Editing a minibinder against a Brevibacterium MarR family regulator

Target, a MarR family DNA-binding transcriptional regulator from an unclassified Brevibacterium (possibly one domain): MELGTADLRILWMFADGKSRTLKEIAAELSLEQSTVNRQINAAMAEGLLQRSRRSGDSAHEISRTEKGARIFEDDVATALTAFASGLDALGDRVDDFLEDFTRFVAAYGSAVRPDDSAVGSDTQ

Starting minibinder, 94 residues: MIYIIFFFDAADKLVERLEKQKDPEKFELLLLFVTGLAGALIEALFGKEIAKEFLEEVYEMAKKGKSNKEIAKKVIEIHRKYKKMFERYLKAKQ

Modelled complex:
Amino acid sequence: MELGTADLRILWMFADGKSRTLKEIAAELSLEQSTVNRQINAAMAEGLLQRSRRSGDSAHEISRTEKGARIFEDDVATALTAFASGLDALGDRVDDFLEDFTRFVAAYGSAVRPDDSAVGSDTQ
Amino acid sequence: MIYIIFFFDAADKLVERLEKQKDPEKFELLLLFVTGLAGALIEALFGKEIAKEFLEEVYEMAKKGKSNKEIAKKVIEIHRKYKKMFERYLKAKQ
Repeated sequence: MELGTADLRILWMFADGKSRTLKEIAAELSLEQSTVNRQINAAMAEGLLQRSRRSGDSAHEISRTEKGARIFEDDVATALTAFASGLDALGDRVDDFLEDFTRFVAAYGSAVRPDDSAVGSDTQ
Repeated sequence: MIYIIFFFDAADKLVERLEKQKDPEKFELLLLFVTGLAGALIEALFGKEIAKEFLEEVYEMAKKGKSNKEIAKKVIEIHRKYKKMFERYLKAKQ
């Protein structure tokens, strides 16, 4: 079963296996609680999330079901494998590419300071 | 798999430089690069539809005449949100 956009974004909130309240989810995603509630209810209807039973002071906590955890982990593994396959095209040059990319990023971000040839000497 | 975190870290370094860039033309070029990299990372982990949603929001801000600084704030906010989600996942797998 492939996850929809709303299901995937919500399931990423539970990627650490911990429960969360609607308020916590809404704050982190910068969404209205009503929007989060709709997405949570849809995920519960699909058997991906559940309300936790109250055992302490945490009413209204949401957590992953076993099905939700399995489907999420399968989707993440697929995504990470696809990303790794792109790097596999570089063969034994992957580390060199990453180092060169890092140099490009550093140089590109710093190219706007041509007057600062002496900056490294005064530094800091 | 560990290599994707490398690109998230690179995006953070570019975000830091974007926040410090004062030349409007260089700011715009750097913003375009950061937006593209963030979109690619979102697509890689969270899928095409979430990446499309992100890029469409940026395009709508530009169409409405929002400044590059306003657009940059949104791009940075969204990049940091998804990076935080991924970092939480990585910590849980350790």

The site was largely helical. Binder helices 1 and 2 met a hydrophobic stretch of the target including Phe83, Leu98, Phe101 and Tyr108, while helices 3 and 4 reached the more polar region around target Arg9, Trp12, Asp16 and Glu73. All structures and outcomes here came from computer prediction, and none was measured. Each mutant was compared with the parent sequence, meaning the best design up to that point. Edits always refer to the binder.

Mutant 1. F7Y+L14F was expected to reduce affinity. In helix 1, binder Phe7 had lain against target Phe83, Leu98 and Phe101, and Leu14 against target Val105. The mutant could not be placed reliably. A hydroxyl in that oily patch or extra bulk at position 14 may have been responsible.

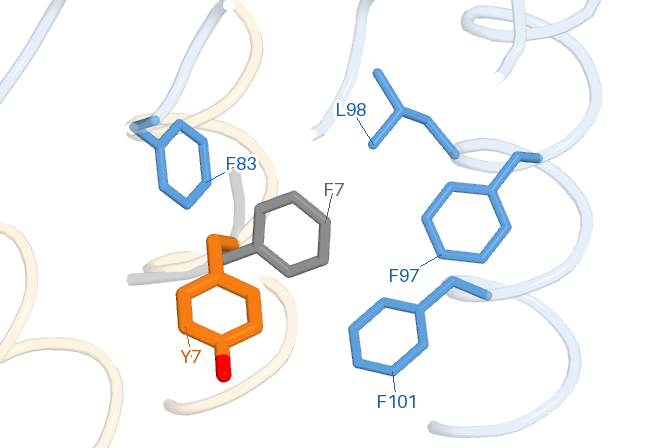
F7Y overlaid on the parent's pose near target Phe83, Leu98 and Phe101, with the old side chain gray, the new one orange and target residues blue. Only one of the repeated predictions is pictured each time, with dashes for its possible hydrogen bonds; the text goes by what most predictions agree on, which may be fewer bonds.

Mutant 2. R17H+F86V left predicted affinity about the same and was not kept. Binder His17 still touched target Gly109 but lost arginine's contact with Ala106. In helix 4, the smaller Val86 met target Trp12 as phenylalanine had, suggesting that a ring was not essential there.

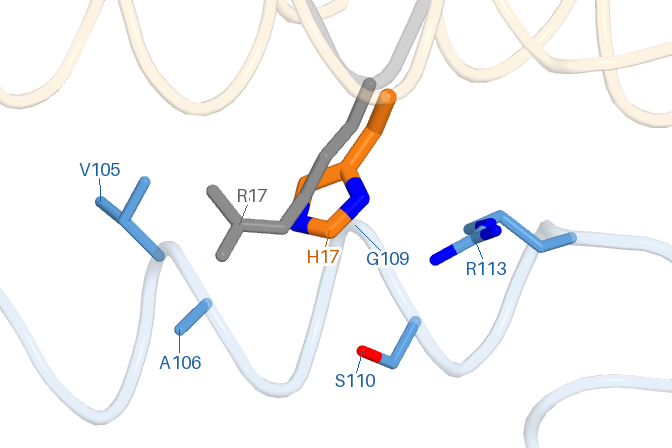
R17H near target Ala106 and Gly109.

Mutant 3. L37R+F46Y+R88L was expected to reduce affinity sharply. Binder Leu37 had made no steady target contact, Phe46 had rested on target Trp12, and Arg88 had formed a salt bridge with target Glu28. No dependable complex emerged, so the lost bridge could not be separated from possible disruption of helix 2.

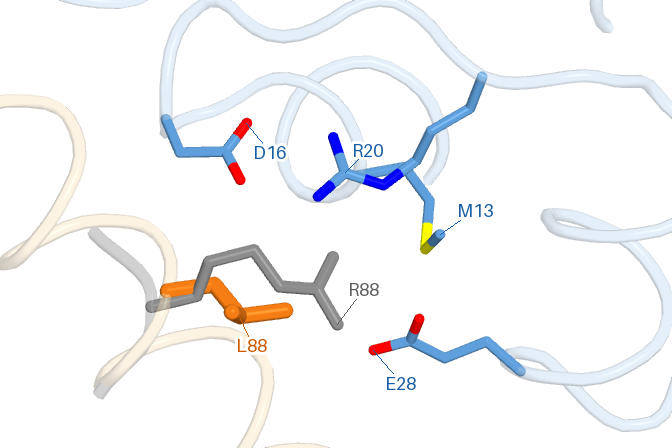
R88L overlaid on the parent's pose near target Asp16, Arg20 and Glu28.

Mutant 4. For F6L+K26V+R88Y, a reduction in affinity was predicted. Binder Phe6 had touched target Leu98, and Lys26 target Val112. Both side chains became shorter, while tyrosine removed the charge that Arg88 had offered target Glu28. The binding arrangement was uncertain, and any of these edits could have mattered.

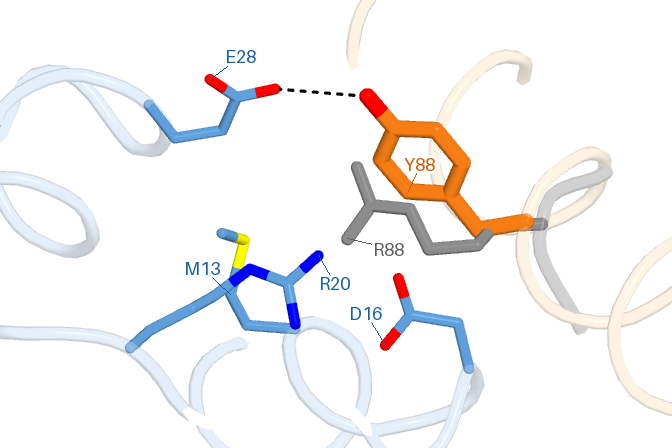
R88Y near target Asp16, Arg20 and Glu28.

Mutant 5. L14F+L45M+K93Y was expected to reduce affinity. Binder Leu14 and Leu45 had contacted target Val105 and Leu80, respectively, and Lys93 had paired with target Glu73, a salt bridge tyrosine cannot make. The model gave no trustworthy placement. L14F had now appeared in two weaker predictions, though never alone.

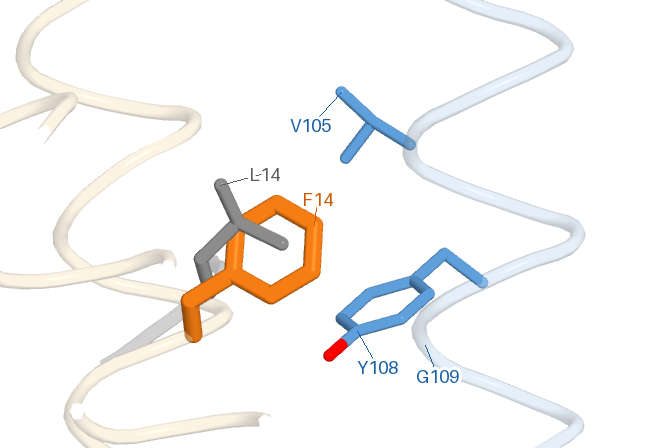
L14F near target Val105 and Tyr108.

Mutant 6. A10Q+E25K was expected to enhance affinity and became the parent sequence. Binder Gln10 kept alanine's partners, target Phe101 and Val105, and its longer side chain may have covered them better. Position 25 had no steady contact before or after. Elsewhere, binder Tyr3 gained target Ala84, Ile4 gained Leu80, and Phe33 gained Phe101, suggesting a closer hydrophobic fit that could not be credited to either edit alone.

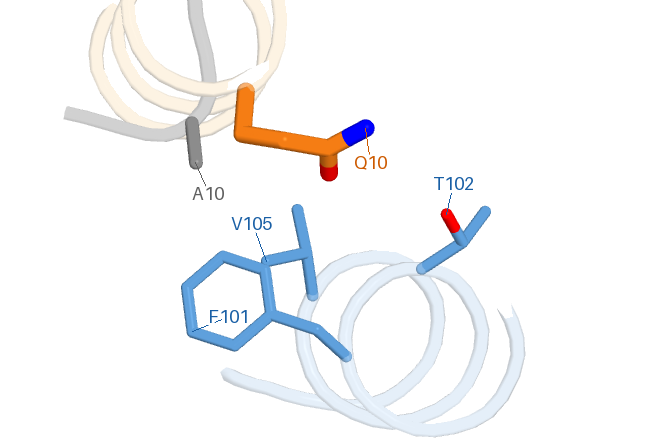
A10Q near target Phe101 and Val105.

Mutant 7. With Y3W+A92N, affinity was expected to fall. Binder Trp3 retained tyrosine's contacts, including target Phe83, Leu87 and Leu98, and Asn92 touched target Asp16 as alanine had. However, binder Ile4 lost target Leu80, and Phe33 lost Phe101. One of the larger side chains may have shifted the binder.

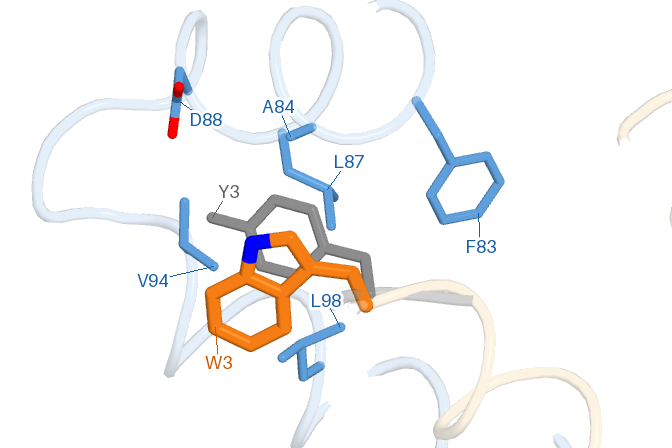
Y3W near target Phe83, Leu87, Val94 and Leu98.

Mutant 8. L45F+K93A brought a large predicted reduction in affinity. In this parent, binder Leu45 had lain against target Trp12 and hydrogen-bonded to it through the backbone, while Lys93 had bridged to target Glu73. The mutant's position was unresolved. Crowding at 45 and loss of charge at 93 were both plausible causes.

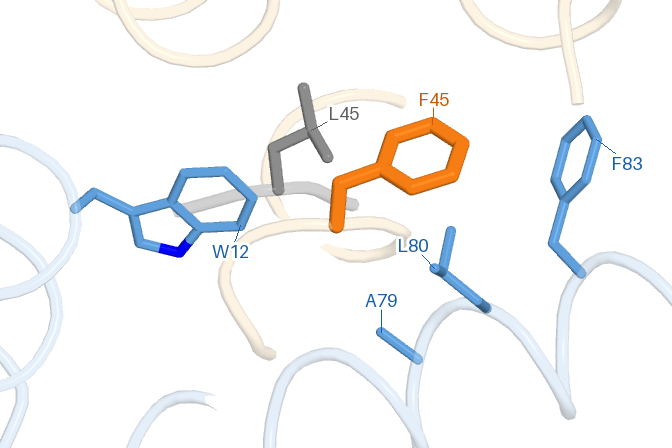
L45F near target Trp12, Leu80 and Phe83.

Mutant 9. I2H+E28Q was expected to leave affinity essentially unchanged, and the parent sequence stayed. Neither binder position touched the target steadily before or after. Binder Tyr3 lost target Ala84 and Ile4 lost Leu80, apparently at little cost.

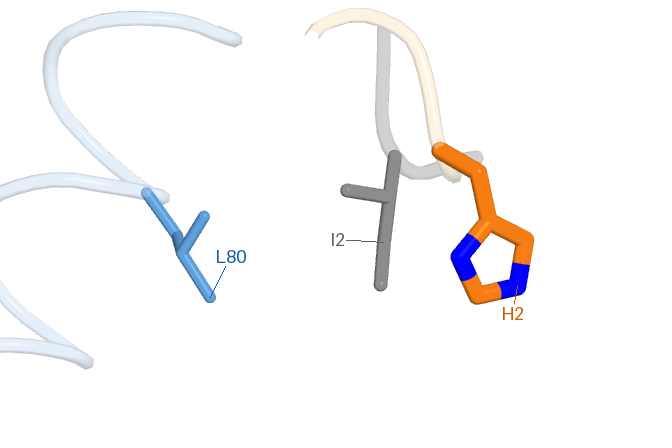
I2H with target Leu80.

Mutant 10. L29Y made no clear difference to predicted affinity and was not retained. Binder residue 29, in helix 2, hydrogen-bonded to target Tyr108 through its backbone in both designs, which probably explained why the side chain mattered little.

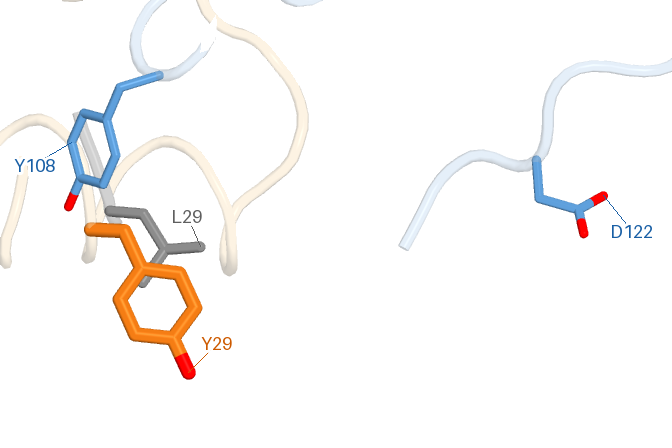
L29Y with target Tyr108 and Asp122.

Mutant 11. An enhancement of affinity was predicted for I2L+K64E, and both edits were carried forward. Neither binder position, in helices 1 and 3, had a steady target partner in either design, so the contacts did not explain the gain. Helix stability or overall charge may have contributed.

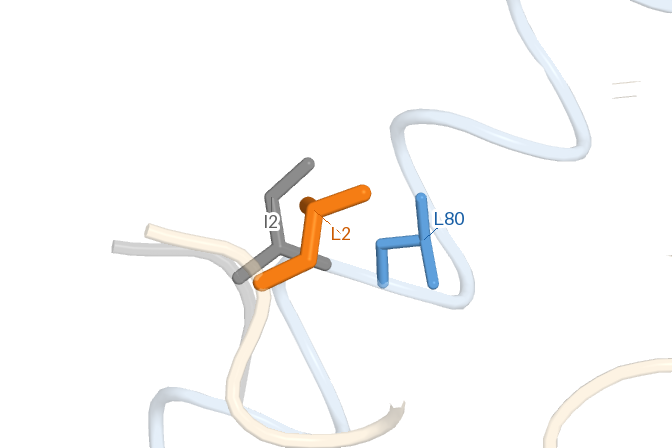
I2L with target Leu80.

Mutant 12. R17D+Y59E+M85P was expected to enhance affinity and became the parent sequence. Binder Asp17 still met target Gly109, and position 59 remained without steady contact. Pro85 kept methionine's contact with target Trp12 but exchanged Leu29 for Met13. Binder Tyr82 gained target Arg9, and Arg88 added a salt bridge to target Asp16. Proline usually disturbs helices, but here it may have repositioned helix 4 usefully; its contribution was not isolated.

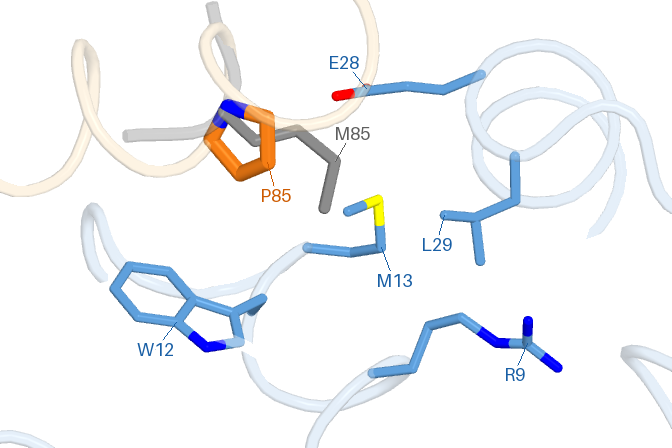
M85P near target Trp12, Met13 and Leu29.

Mutant 13. E49N alone was expected to reduce affinity. In helix 3, binder Asn49 kept glutamate's contact with target Thr5 and even added a hydrogen bond, but binder Tyr82 lost target Arg9. Glutamate's length or negative charge may have been worth more than the new bond.

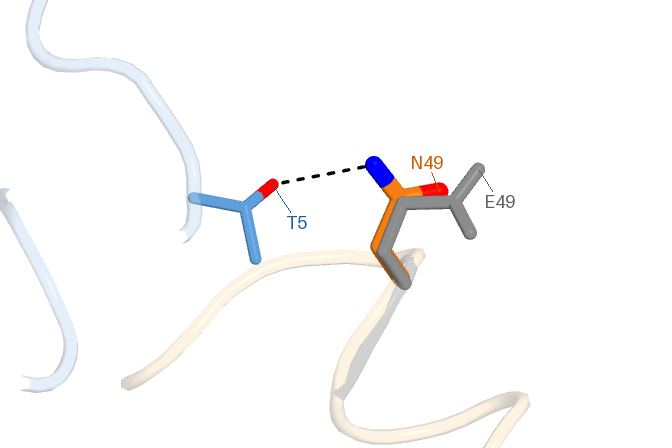
E49N beside target Thr5.

Mutant 14. E49L+F86Q was predicted to reduce affinity greatly. Binder Glu49 had touched target Thr5, and Phe86 target Trp12; the mutant had no reliable placement. The charge at 49 was again removed. Since valine had been tolerated at 86, glutamine's polarity seemed a likelier problem there than loss of the ring.

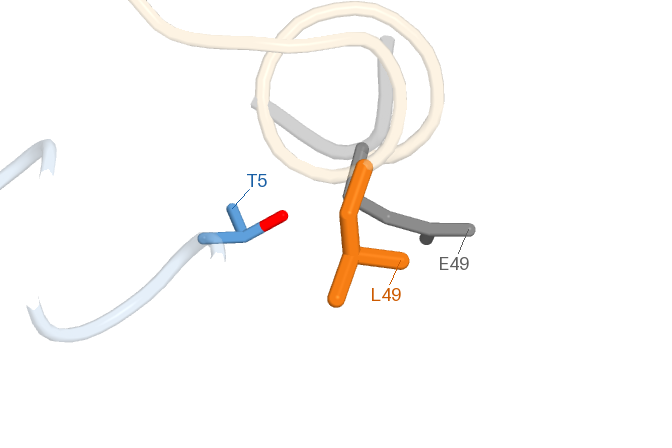
E49L beside target Thr5.

Mutant 15. F46M+R88L lowered the expected affinity. Binder Met46 preserved the contact with target Trp12, but Leu88 only grazed target Asp16 and Arg20, giving up arginine's salt bridges to Asp16 and Glu28. Binder Tyr82 also lost target Arg9. The bridges appeared to outweigh any repulsion from target Arg20, although F46M may have shared the blame.

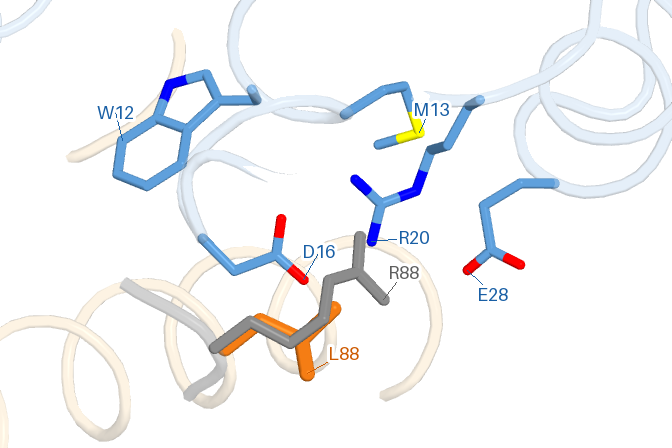
R88L near target Asp16, Arg20 and Glu28.

Mutant 16. E87D was expected to enhance affinity and was carried forward. Neither acid at this helix 4 position touched the target steadily. Binder Met1 gained target Leu80 and Tyr89 gained a further contact with Glu73, while Phe33 lost Tyr108. The benefit was presumably indirect, and the contacts did not establish its cause.

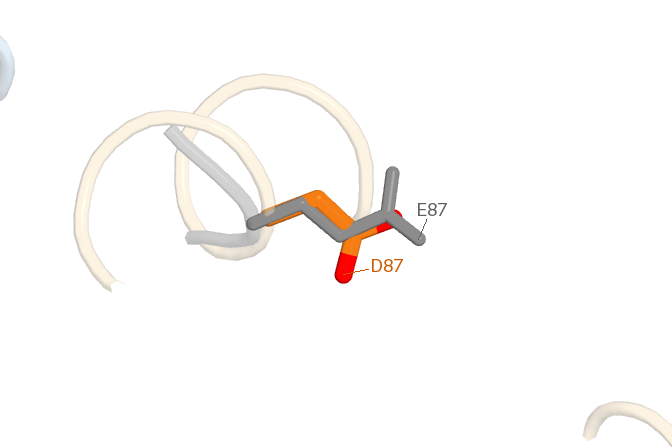
E87D, with no target residue close enough to be drawn.

Mutant 17. K13R+F33V+A44K was expected to reduce affinity severely. Binder Arg13 only brushed target Val105, which lysine had contacted. Val33 kept target Phe104 but lost Phe101, and Lys44 replaced alanine against target Phe83. Removing an aromatic ring and placing a charge beside a hydrophobic surface were both likely liabilities.

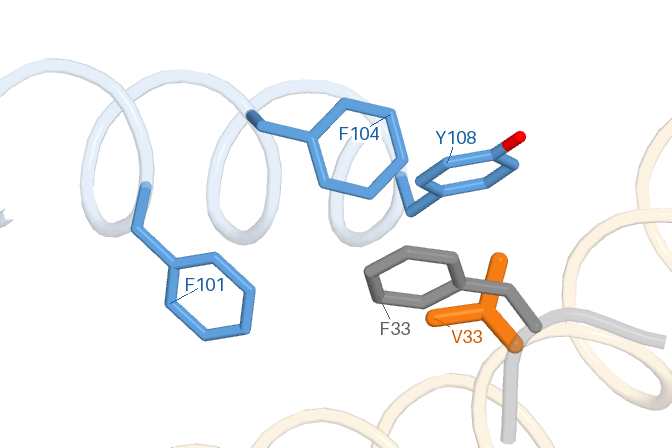
F33V near target Phe101, Phe104 and Tyr108.

The best design overall was mutant 16, carrying I2L+A10Q+R17D+E25K+Y59E+K64E+M85P+E87D. Its interface was modelled with confidence, and its predicted affinity was far above that of the start.

Final sequence: MLYIIFFFDQADKLVEDLEKQKDPKKFELLLLFVTGLAGALIEALFGKEIAKEFLEEVEEMAKEGKSNKEIAKKVIEIHRKYKKPFDRYLKAKQ

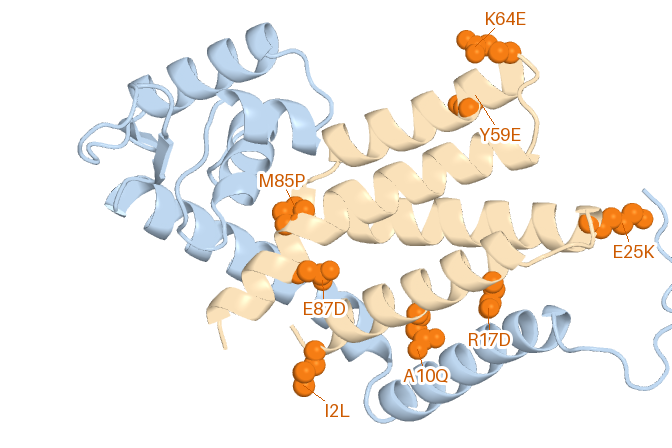
The final complex, with the target pale blue, the binder pale orange and side chains differing from the start shown as orange spheres.

For this target, the predictions favored broad hydrophobic coverage of the surface from Leu80 to Tyr108. Binder Tyr3, Phe6, Phe7 and Phe33 supplied rings, supported by Ile4, Leu14 and a small Ala44, with Gln10 lying across target Phe101 and Val105. Around target Trp12, they favored nonpolar binder residues at 45, 46, 85 and 86, together with Tyr89, which also hydrogen-bonded to target Glu73.

The preferred design matched the target's charges too: binder Arg88 with Asp16 and Glu28, Lys93 with Glu73, and Glu53, a contact never edited, with Arg9. Binder Glu49 beside target Thr5 was favored over asparagine in a direct comparison. Binder position 29, which bonded through its backbone, accepted either leucine or tyrosine.

The predictions argued against removing the charges at binder positions 49, 88 or 93, enlarging 3, 14 or 45, shrinking 33, or adding polarity at 7, 44 or 86. Most of these cautions came from combined edits, so they apply only tentatively to any single position.